The target was 50S ribosomal protein L17.

Target sequence: MRHQKKRGMKLGTDASHTKAMKKSLVAALLANDRIKTTLPRAKAIRGNVDRVITWAKKGDLHSRRLAIAAVGDKEIVREVFEKAEQGMWADRNGGYTRIMKLGPRKGDNAEIAIIELVNEPVKKAAAPTKVEPVAEKAEDAE

Starting binder sequence: DEEYELSEEEFERLFQYLLRIVKKKRLSYREAIRLYVRYFEERDKMPSINNLMVYRAKMRAYFASQ

Predicted structure:
């Protein structure tokens, strides 16, 4: 549940800095398809990236404006919308990123991760073969 | 933090180096951002977020002037 204070404290420059930092990470991910960062940062931007791709799948002007605001770079957004139009994520409803943990770094033990876009199409045969017939054939073979 | 923070002088040298590549290969804005991320990736480093923010701003200014 989000709390709201109409006359309350603004989150100040720290909140603005955090928002700007997330935009930069999102832009870098969308430009390179993968980035190495800390696990908390990867988790923090995952929702933002999923939202941008969801907007790209809609493809309308309102969604494009929202995506530009979230990414900060219209050229990167244009490419993401083009990829969505070409069907890159057509077989997915969410899950446009994956996070691969690399383990703690030395020193502060911060968990490092790679976050990357899922660029493979969902395989049409996610169960691509029929039920394992070997077991059924073993019954048939007496 | 494990981020590789460049000094102002180091950042400017890197920026000019990458800008020469951007101009020579006629890279798009997105490709210029990718080039920066790849530079650090190839060296097994994470670029600082502050350096990344500055790089994006300087590249936007360059492309706006074209």
């Amino acid at each position: 549940m989000r709390h709201q204070k109409k006359r309350g404290m603004k989150l100040g420059t720290d909140a603005s800095h955090t928002k700007a930092m997330k935009k930069s990470l999102v832009a870098a991910l969308l430009a390179n398809d993968r980035i190495k960062t800390t696990l908390p940062r990867a988790k923090a931007i995952r929702g933002n990236v999923d939202r941008v791709i969801t907007w790209a799948k809609k493809g309308d002007l309102h969604s494009r404006r929202l995506a530009i605001a979230a990414v900060g770079d219209k050229e990167i957004v244009r490419e993401v919308f083009e990829k969505a139009e070409q069907g890159m994520w057509a077989d997915r409803n969410g899950g446009y990123t994956r996070i691969m943990k690399l383990g703690p770094r030395k020193g502060d033990n911060a968990e490092i991760a790679i976050i990357e876009l899922v660029n493979e199409p969902v395989k049409k045969a996610a169960a691509p073969t029929k039920v394992e017939p070997v077991a059924e054939k073993a019954e048939d073979a007496e | 933090d494990e981020e590789y923070e460049l000094s102002e002088e180091e950042f400017e040298r890197l920026f000019q180096y990458l800008l020469r590549i951007v101009k020579k290969k006629r890279l798009s804005y997105r490709e210029a951002i990718r080039l920066y991320v790849r530079y650090f990736e190839e060296r097994d480093k994470m670029p600082s977020i502050n350096n990344l923010m500055v790089y994006r701003a300087k590249m936007r200014a360059y492309f706006a002037s074209q």

All structures and effects described here were computed, and none was confirmed by experiment.

## Mutant 1

The binder received three loop mutations, Glu3→Lys, Asp44→Asn and Met46→Leu, plus Arg56→His in helix 3. Glu3 and Asp44 had formed salt bridges with target Arg41 and Lys36, while Met46 lay against target Lys36, Thr37 and Ile112. Arg56 had engaged the target's Ser24, Asp73 and Val71 backbone.

The set was predicted to diminish binding greatly, and no reliable complex emerged. Disrupting three charge pairs at once was a likely cause.

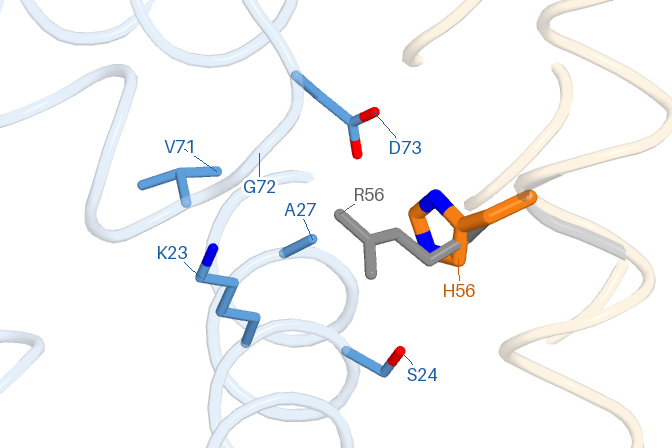
Arg56→His overlaid on the earlier pose near target Ser24, Val71 and Asp73, with the old side chain gray, the new orange and target residues blue. Throughout, dashed lines are the polar contacts of just the one model drawn; a bond that most other predictions lack is treated as absent in the text.

## Mutant 2

Glu2→Tyr replaced a loop residue touching target Arg105, and Tyr29→Asn removed a helix 2 ring resting on target Asp73, Glu75 and Ile76. Predicted binding diminished.

Tyr2 reached target Asp108 and Ile112, and Asn29 kept a hydrogen bond to target Asp73. These probably could not offset the loss of the ring's packing and of the salt bridges from binder Arg56 and Arg60 to Asp73.

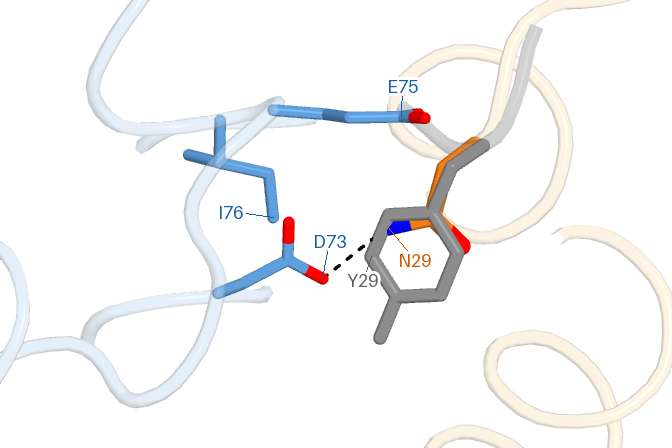
Tyr29→Asn beside target Asp73, Glu75 and Ile76.

## Mutant 3

Arg34→Lys and Val37→Phe in helix 2 accompanied Met46→Glu and Arg56→Lys. Binder Arg34 had hydrogen-bonded to target Asn32, and Val37 had nestled against target Ala28 and Asn32.

Together they were predicted to diminish binding sharply, leaving the binder's placement uncertain. Crowding at position 37 or a charge at the packing position 46 may have contributed.

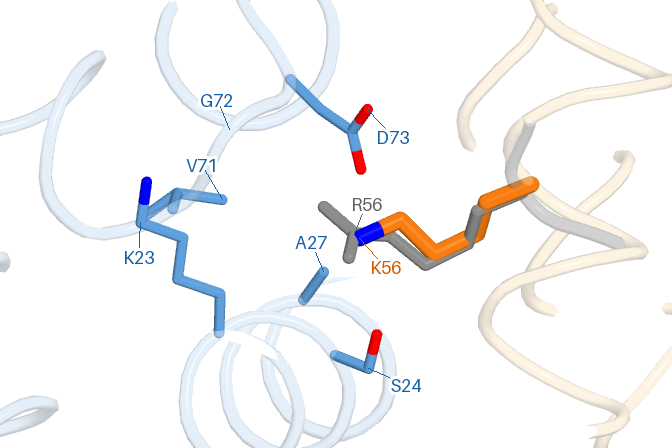
Arg56→Lys overlaid on the earlier pose near target Ser24 and Asp73.

## Mutant 4

Leu52→Gln and Met53→Arg altered helix 3, where leucine had covered target Ser24 and methionine target Ala20 and Met21. Modelled binding was greatly diminished, with no dependable pose. The polar replacements presumably suited this largely nonpolar patch poorly.

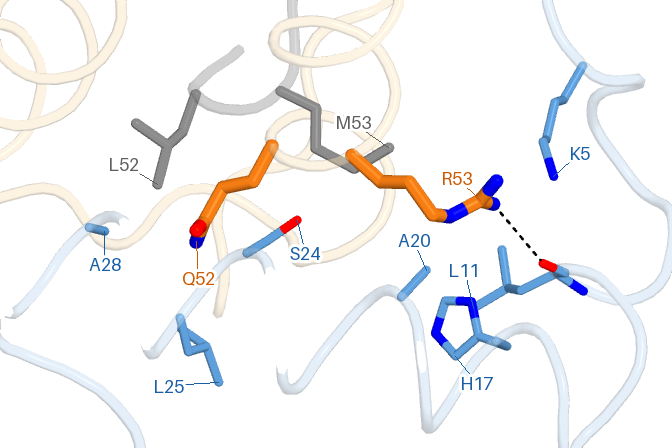
Leu52→Gln and Met53→Arg with target Ala20, Ser24 and Leu25.

## Mutant 5

Glu41→Gln neutralized the helix 2 partner of target Arg34, and Ile49→Tyr enlarged a helix 3 residue seated on target Met21, Leu25 and Arg41. The pair was predicted to diminish binding severely. Without a trustworthy structure, lost charge and added bulk both remained plausible causes.

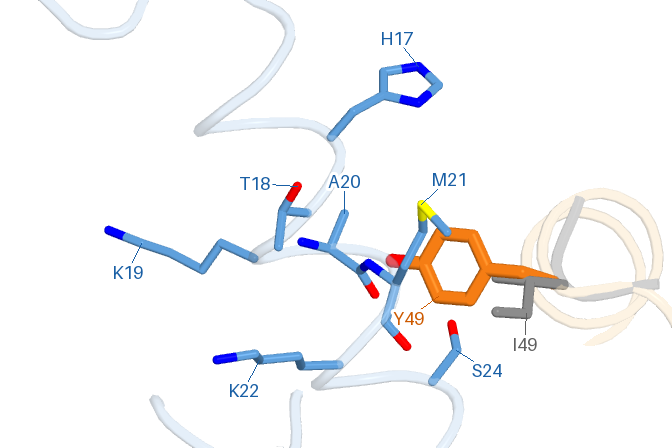
Ile49→Tyr overlaid on the earlier pose near target Ala20, Met21 and Ser24.

## Mutant 6

Glu2→Asn came with Val37→Trp, Glu41→Tyr and Ile49→Trp, three aromatic substitutions at sites facing target Ala28, Arg34 and Leu25, respectively. Computed binding diminished steeply, and the binder found no clear placement. The rings may have been too large for the space between the proteins.

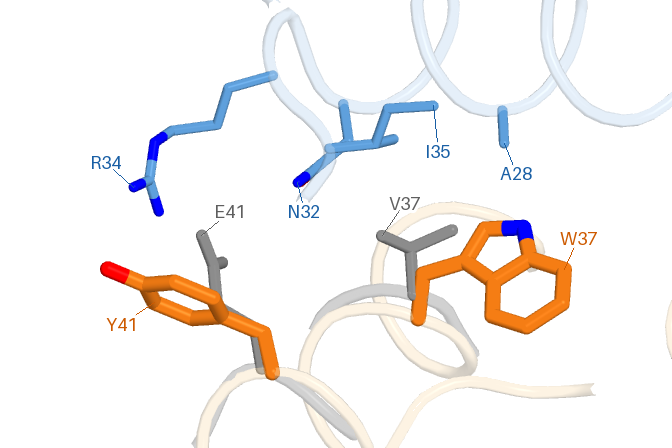
Val37→Trp and Glu41→Tyr overlaid on the earlier pose near target Ala28, Asn32 and Arg34.

## Mutant 7

Arg30→Leu, Glu41→Gln and Arg60→His replaced the salt-bridge partners of target Glu79, Arg34 and Asp73, while Ile33→Arg changed a helix 2 residue touching target Ala31. These were predicted to diminish binding greatly. No reliable pose resulted, perhaps because three charge pairs were lost and a charge entered a nonpolar contact.

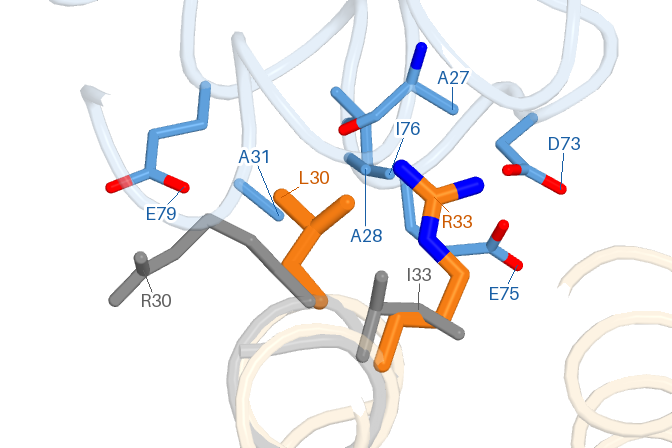
Arg30→Leu and Ile33→Arg overlaid on the earlier pose near target Ala31, Ile76 and Glu79.

## Mutant 8

Tyr29→Asn again removed the ring beside target Asp73, now with Val37→Pro opposite target Ala28. Predicted binding diminished drastically, and the arrangement was uncertain. Proline lacks the backbone hydrogen-bond donor that a helix needs, so it may have distorted helix 2.

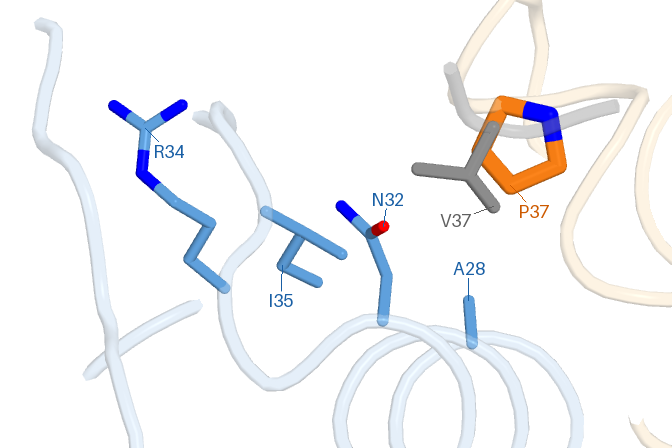
Val37→Pro overlaid on the earlier pose near target Ala28 and Asn32.

## Mutant 9

Asp1→Glu lengthened a terminal residue that only grazed target Arg105, and Val37→Ser changed the contact with target Ala28 and Asn32. The pair was predicted to diminish binding greatly and gave no convincing complex. Since the first mutation was conservative and peripheral, loss of valine's nonpolar packing seemed the likelier cause.

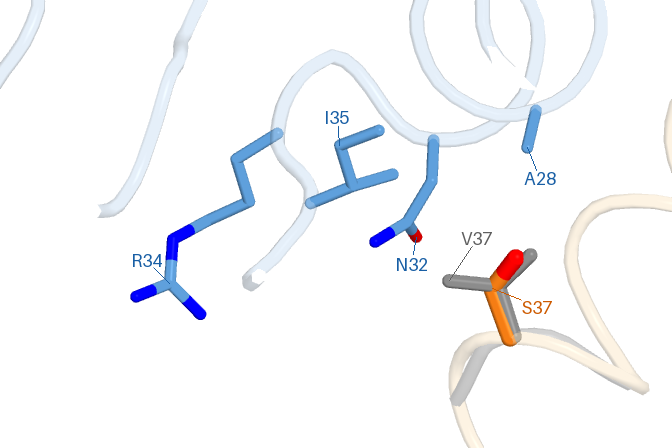
Val37→Ser overlaid on the earlier pose near target Ala28 and Asn32.

## Mutant 10

Glu2→Pro and Pro47→Phe both lay in loops. Glu2 had touched target Arg105, whereas Pro47 had no consistent partner. The mutations were predicted to boost binding, and this mutant replaced the starting sequence as the working design.

Phe47 settled against target Leu25, plausibly extending the hydrophobic interface. Pro2 made no lasting contact, but binder Tyr4 gained packing and a hydrogen bond with target Arg105, so either mutation could have helped.

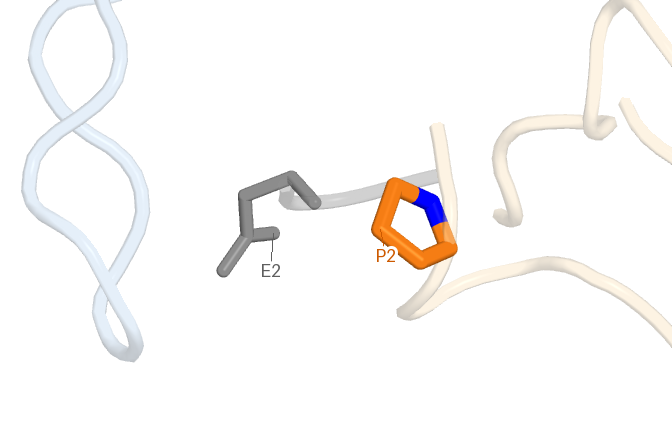
Glu2→Pro, with the old binder overlaid on the new pose and no target residue near enough to draw.

## Mutant 11

Glu41→Gln, opposite target Arg34, was paired with Asn50→Leu, at a helix 3 site brushing target His17. Modelled binding diminished sharply relative to the new working design.

Gln41 traded the salt bridge for a hydrogen bond to the backbone of target Lys36, Leu50 only skimmed target His17 and Met21, and binder Tyr4 left target Arg105. The lost charge pair probably mattered, consistent with the earlier mutants at position 41.

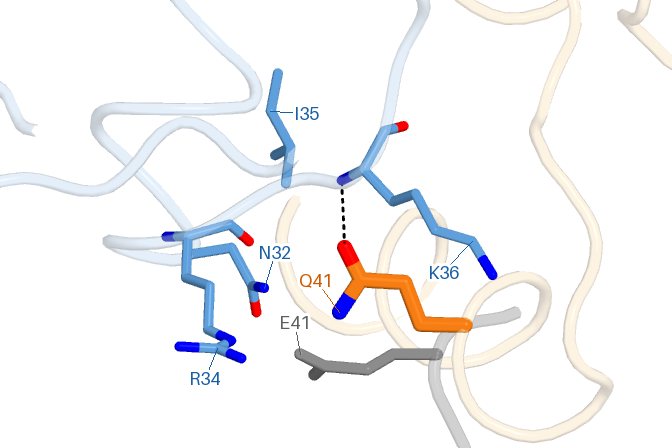
Glu41→Gln beside target Asn32, Arg34 and Lys36.

## Mutant 12

Ile49→Val and Met53→Ile reshaped the helix 3 face covering target Ala20, Met21, Leu25 and Arg41. They were predicted to boost binding, and both entered the working design.

Val49 kept target Met21 and Leu25 but lost Arg41, Ile53 retained methionine's partners, and binder Tyr4 lost its hydrogen bond to target Arg105. The contacts did not explain the gain, although a snugger fit was possible.

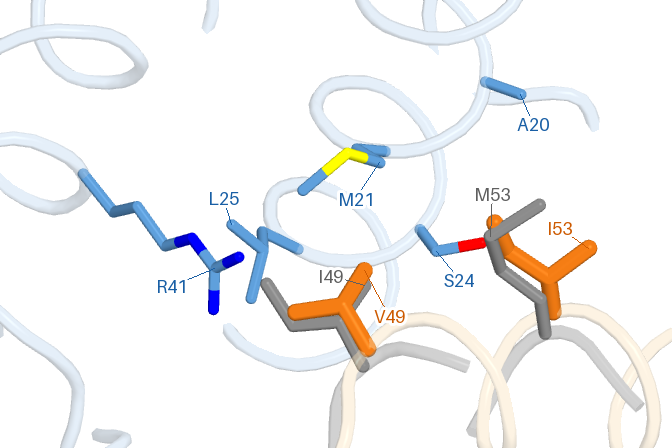
Ile49→Val and Met53→Ile against target Ala20, Met21 and Leu25.

## Mutant 13

Arg30→Ser shortened a helix 2 residue that spanned target Ala31 and Ile76 and paired with Glu79. Ile53→Met restored methionine over target Ala20 and Met21. Predicted binding was essentially unchanged, and neither mutation was kept.

Ser30 touched target Glu75 and Ile76, Met53 kept the same partners, and binder Glu3 approached the like-charged target Asp108. The Arg30 salt bridge appeared dispensable, unless opposing effects had cancelled.

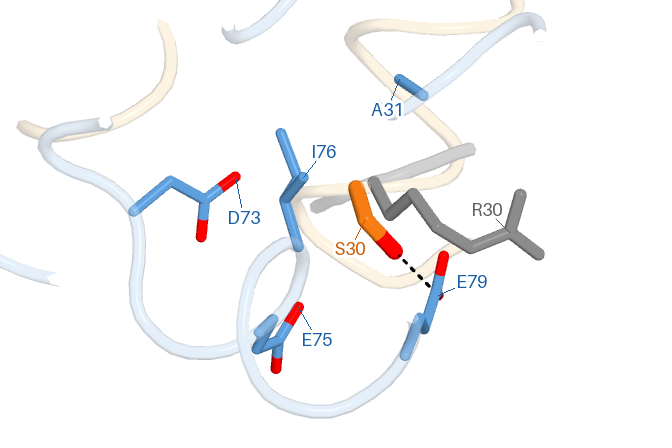
Arg30→Ser near target Glu75, Ile76 and Glu79.

## Mutant 14

Arg30→Ser, opposite target Glu79, returned with Glu5→Arg, Asn50→Asp and Arg60→Lys. Loop residue Glu5 had no regular partner, Asn50 grazed target His17, and Arg60 held the target's Asp73 and Gly72 backbone. The combination was predicted to boost binding and became the working design.

Ser30 hydrogen-bonded to target Glu79 and Asp50 to target His17, while Lys60 preserved arginine's contacts and Arg5 stayed free. Binder Pro2 and Ile33 gained packing against target Ile112 and Ile76, although binder Asp1 lost a salt bridge to target Arg41. The new contacts probably helped, but no single mutation could be credited.

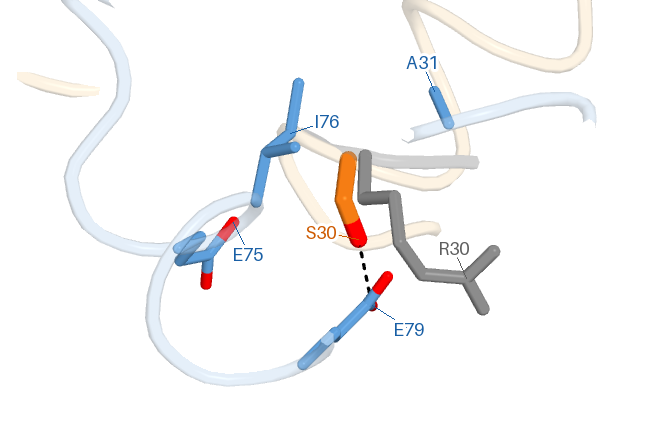
Arg30→Ser beside target Ala31, Ile76 and Glu79.

## Mutant 15

Asp44→Gln and Lys60→Asn neutralized the partners of target Lys36 and Asp73. Phe47→Met and Val49→Gln changed residues that together covered target Met21, Leu25 and Ile35. Computed binding diminished greatly.

Gln44 scarcely reached target Lys36, Asn60 disengaged, and Met47 kept only target Ile35. Gln49 retained its packing and added a hydrogen bond to target Arg41, apparently too little to repay two salt bridges and the aromatic contact.

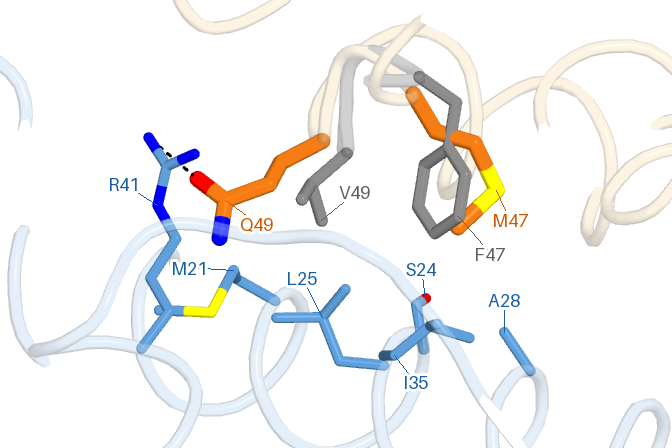
Val49→Gln and Phe47→Met near target Met21, Leu25, Ile35 and Arg41.

## Mutant 16

Glu3→Gln, Arg34→Tyr, Glu41→Asp and Arg56→His replaced the salt-bridge partners of target Arg41, Glu79, Arg34 and Asp73, respectively. The four were predicted to diminish binding severely.

The binder shifted, and all four bridges disappeared. Gln3 turned to target Asp108, Tyr34 rested on target Asn32, and His56 kept only target Ser24. Asp41 hardly reached target Arg34, suggesting that length mattered there as well as charge.

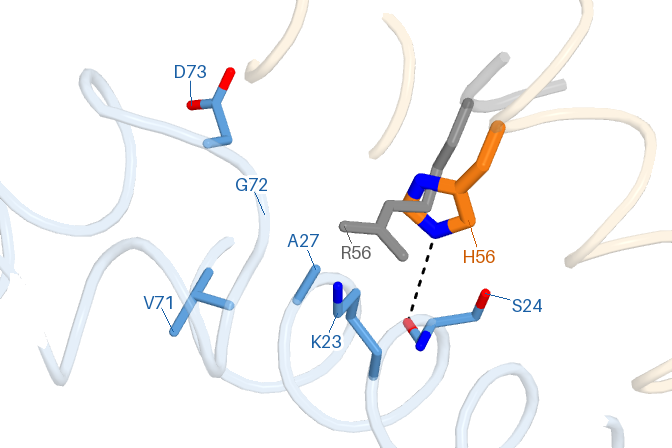
Arg56→His near target Ser24, Val71 and Asp73.

## What the predictions favored

Mutant 14 was the best design, predicted to bind far better than the start. It carried Glu2→Pro, Glu5→Arg, Arg30→Ser, Pro47→Phe, Ile49→Val, Asn50→Asp, Met53→Ile and Arg60→Lys.

Final sequence: DPEYRLSEEEFERLFQYLLRIVKKKRLSYSEAIRLYVRYFEERDKMFSVDNLIVYRAKMKAYFASQ

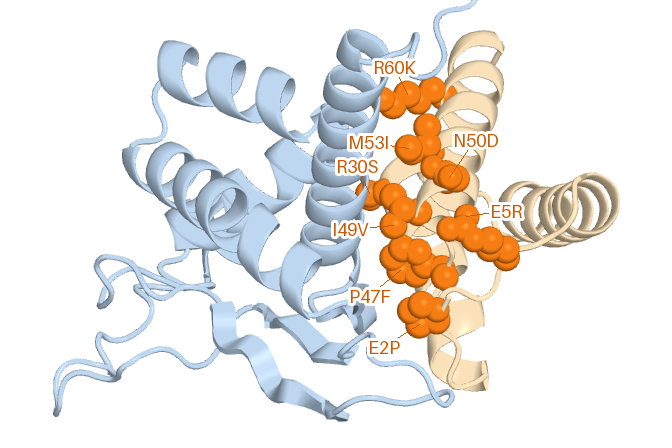
The final complex, with the target pale blue, the binder pale orange and side chains that differ from the start as orange spheres.

The predictions favored a nonpolar center on the binder: Ile33 and Val37 against target Ala31 and Ala28, Phe47 over target Leu25 and Ile35, and aliphatic residues at 49, 52 and 53 along the target helix from Ala20 to Leu25.

Around it they favored complementary charges with enough reach. Binder Glu3, Glu41 and Asp44 met target Arg41, Arg34 and Lys36, while binder Arg34 met target Glu79. Target Asp73 was served by binder Tyr29, Arg56 and either lysine or arginine at 60. Short hydrogen-bonding residues suited binder positions 30 and 50.

Because mutations always came in groups, individual preferences remained inferences. The predictions argued against removing the charges at binder positions 41, 44, 56 and 60, shortening residues 29, 41 or 56, placing rings at 37 or 49, putting proline at 37, or making the nonpolar center polar.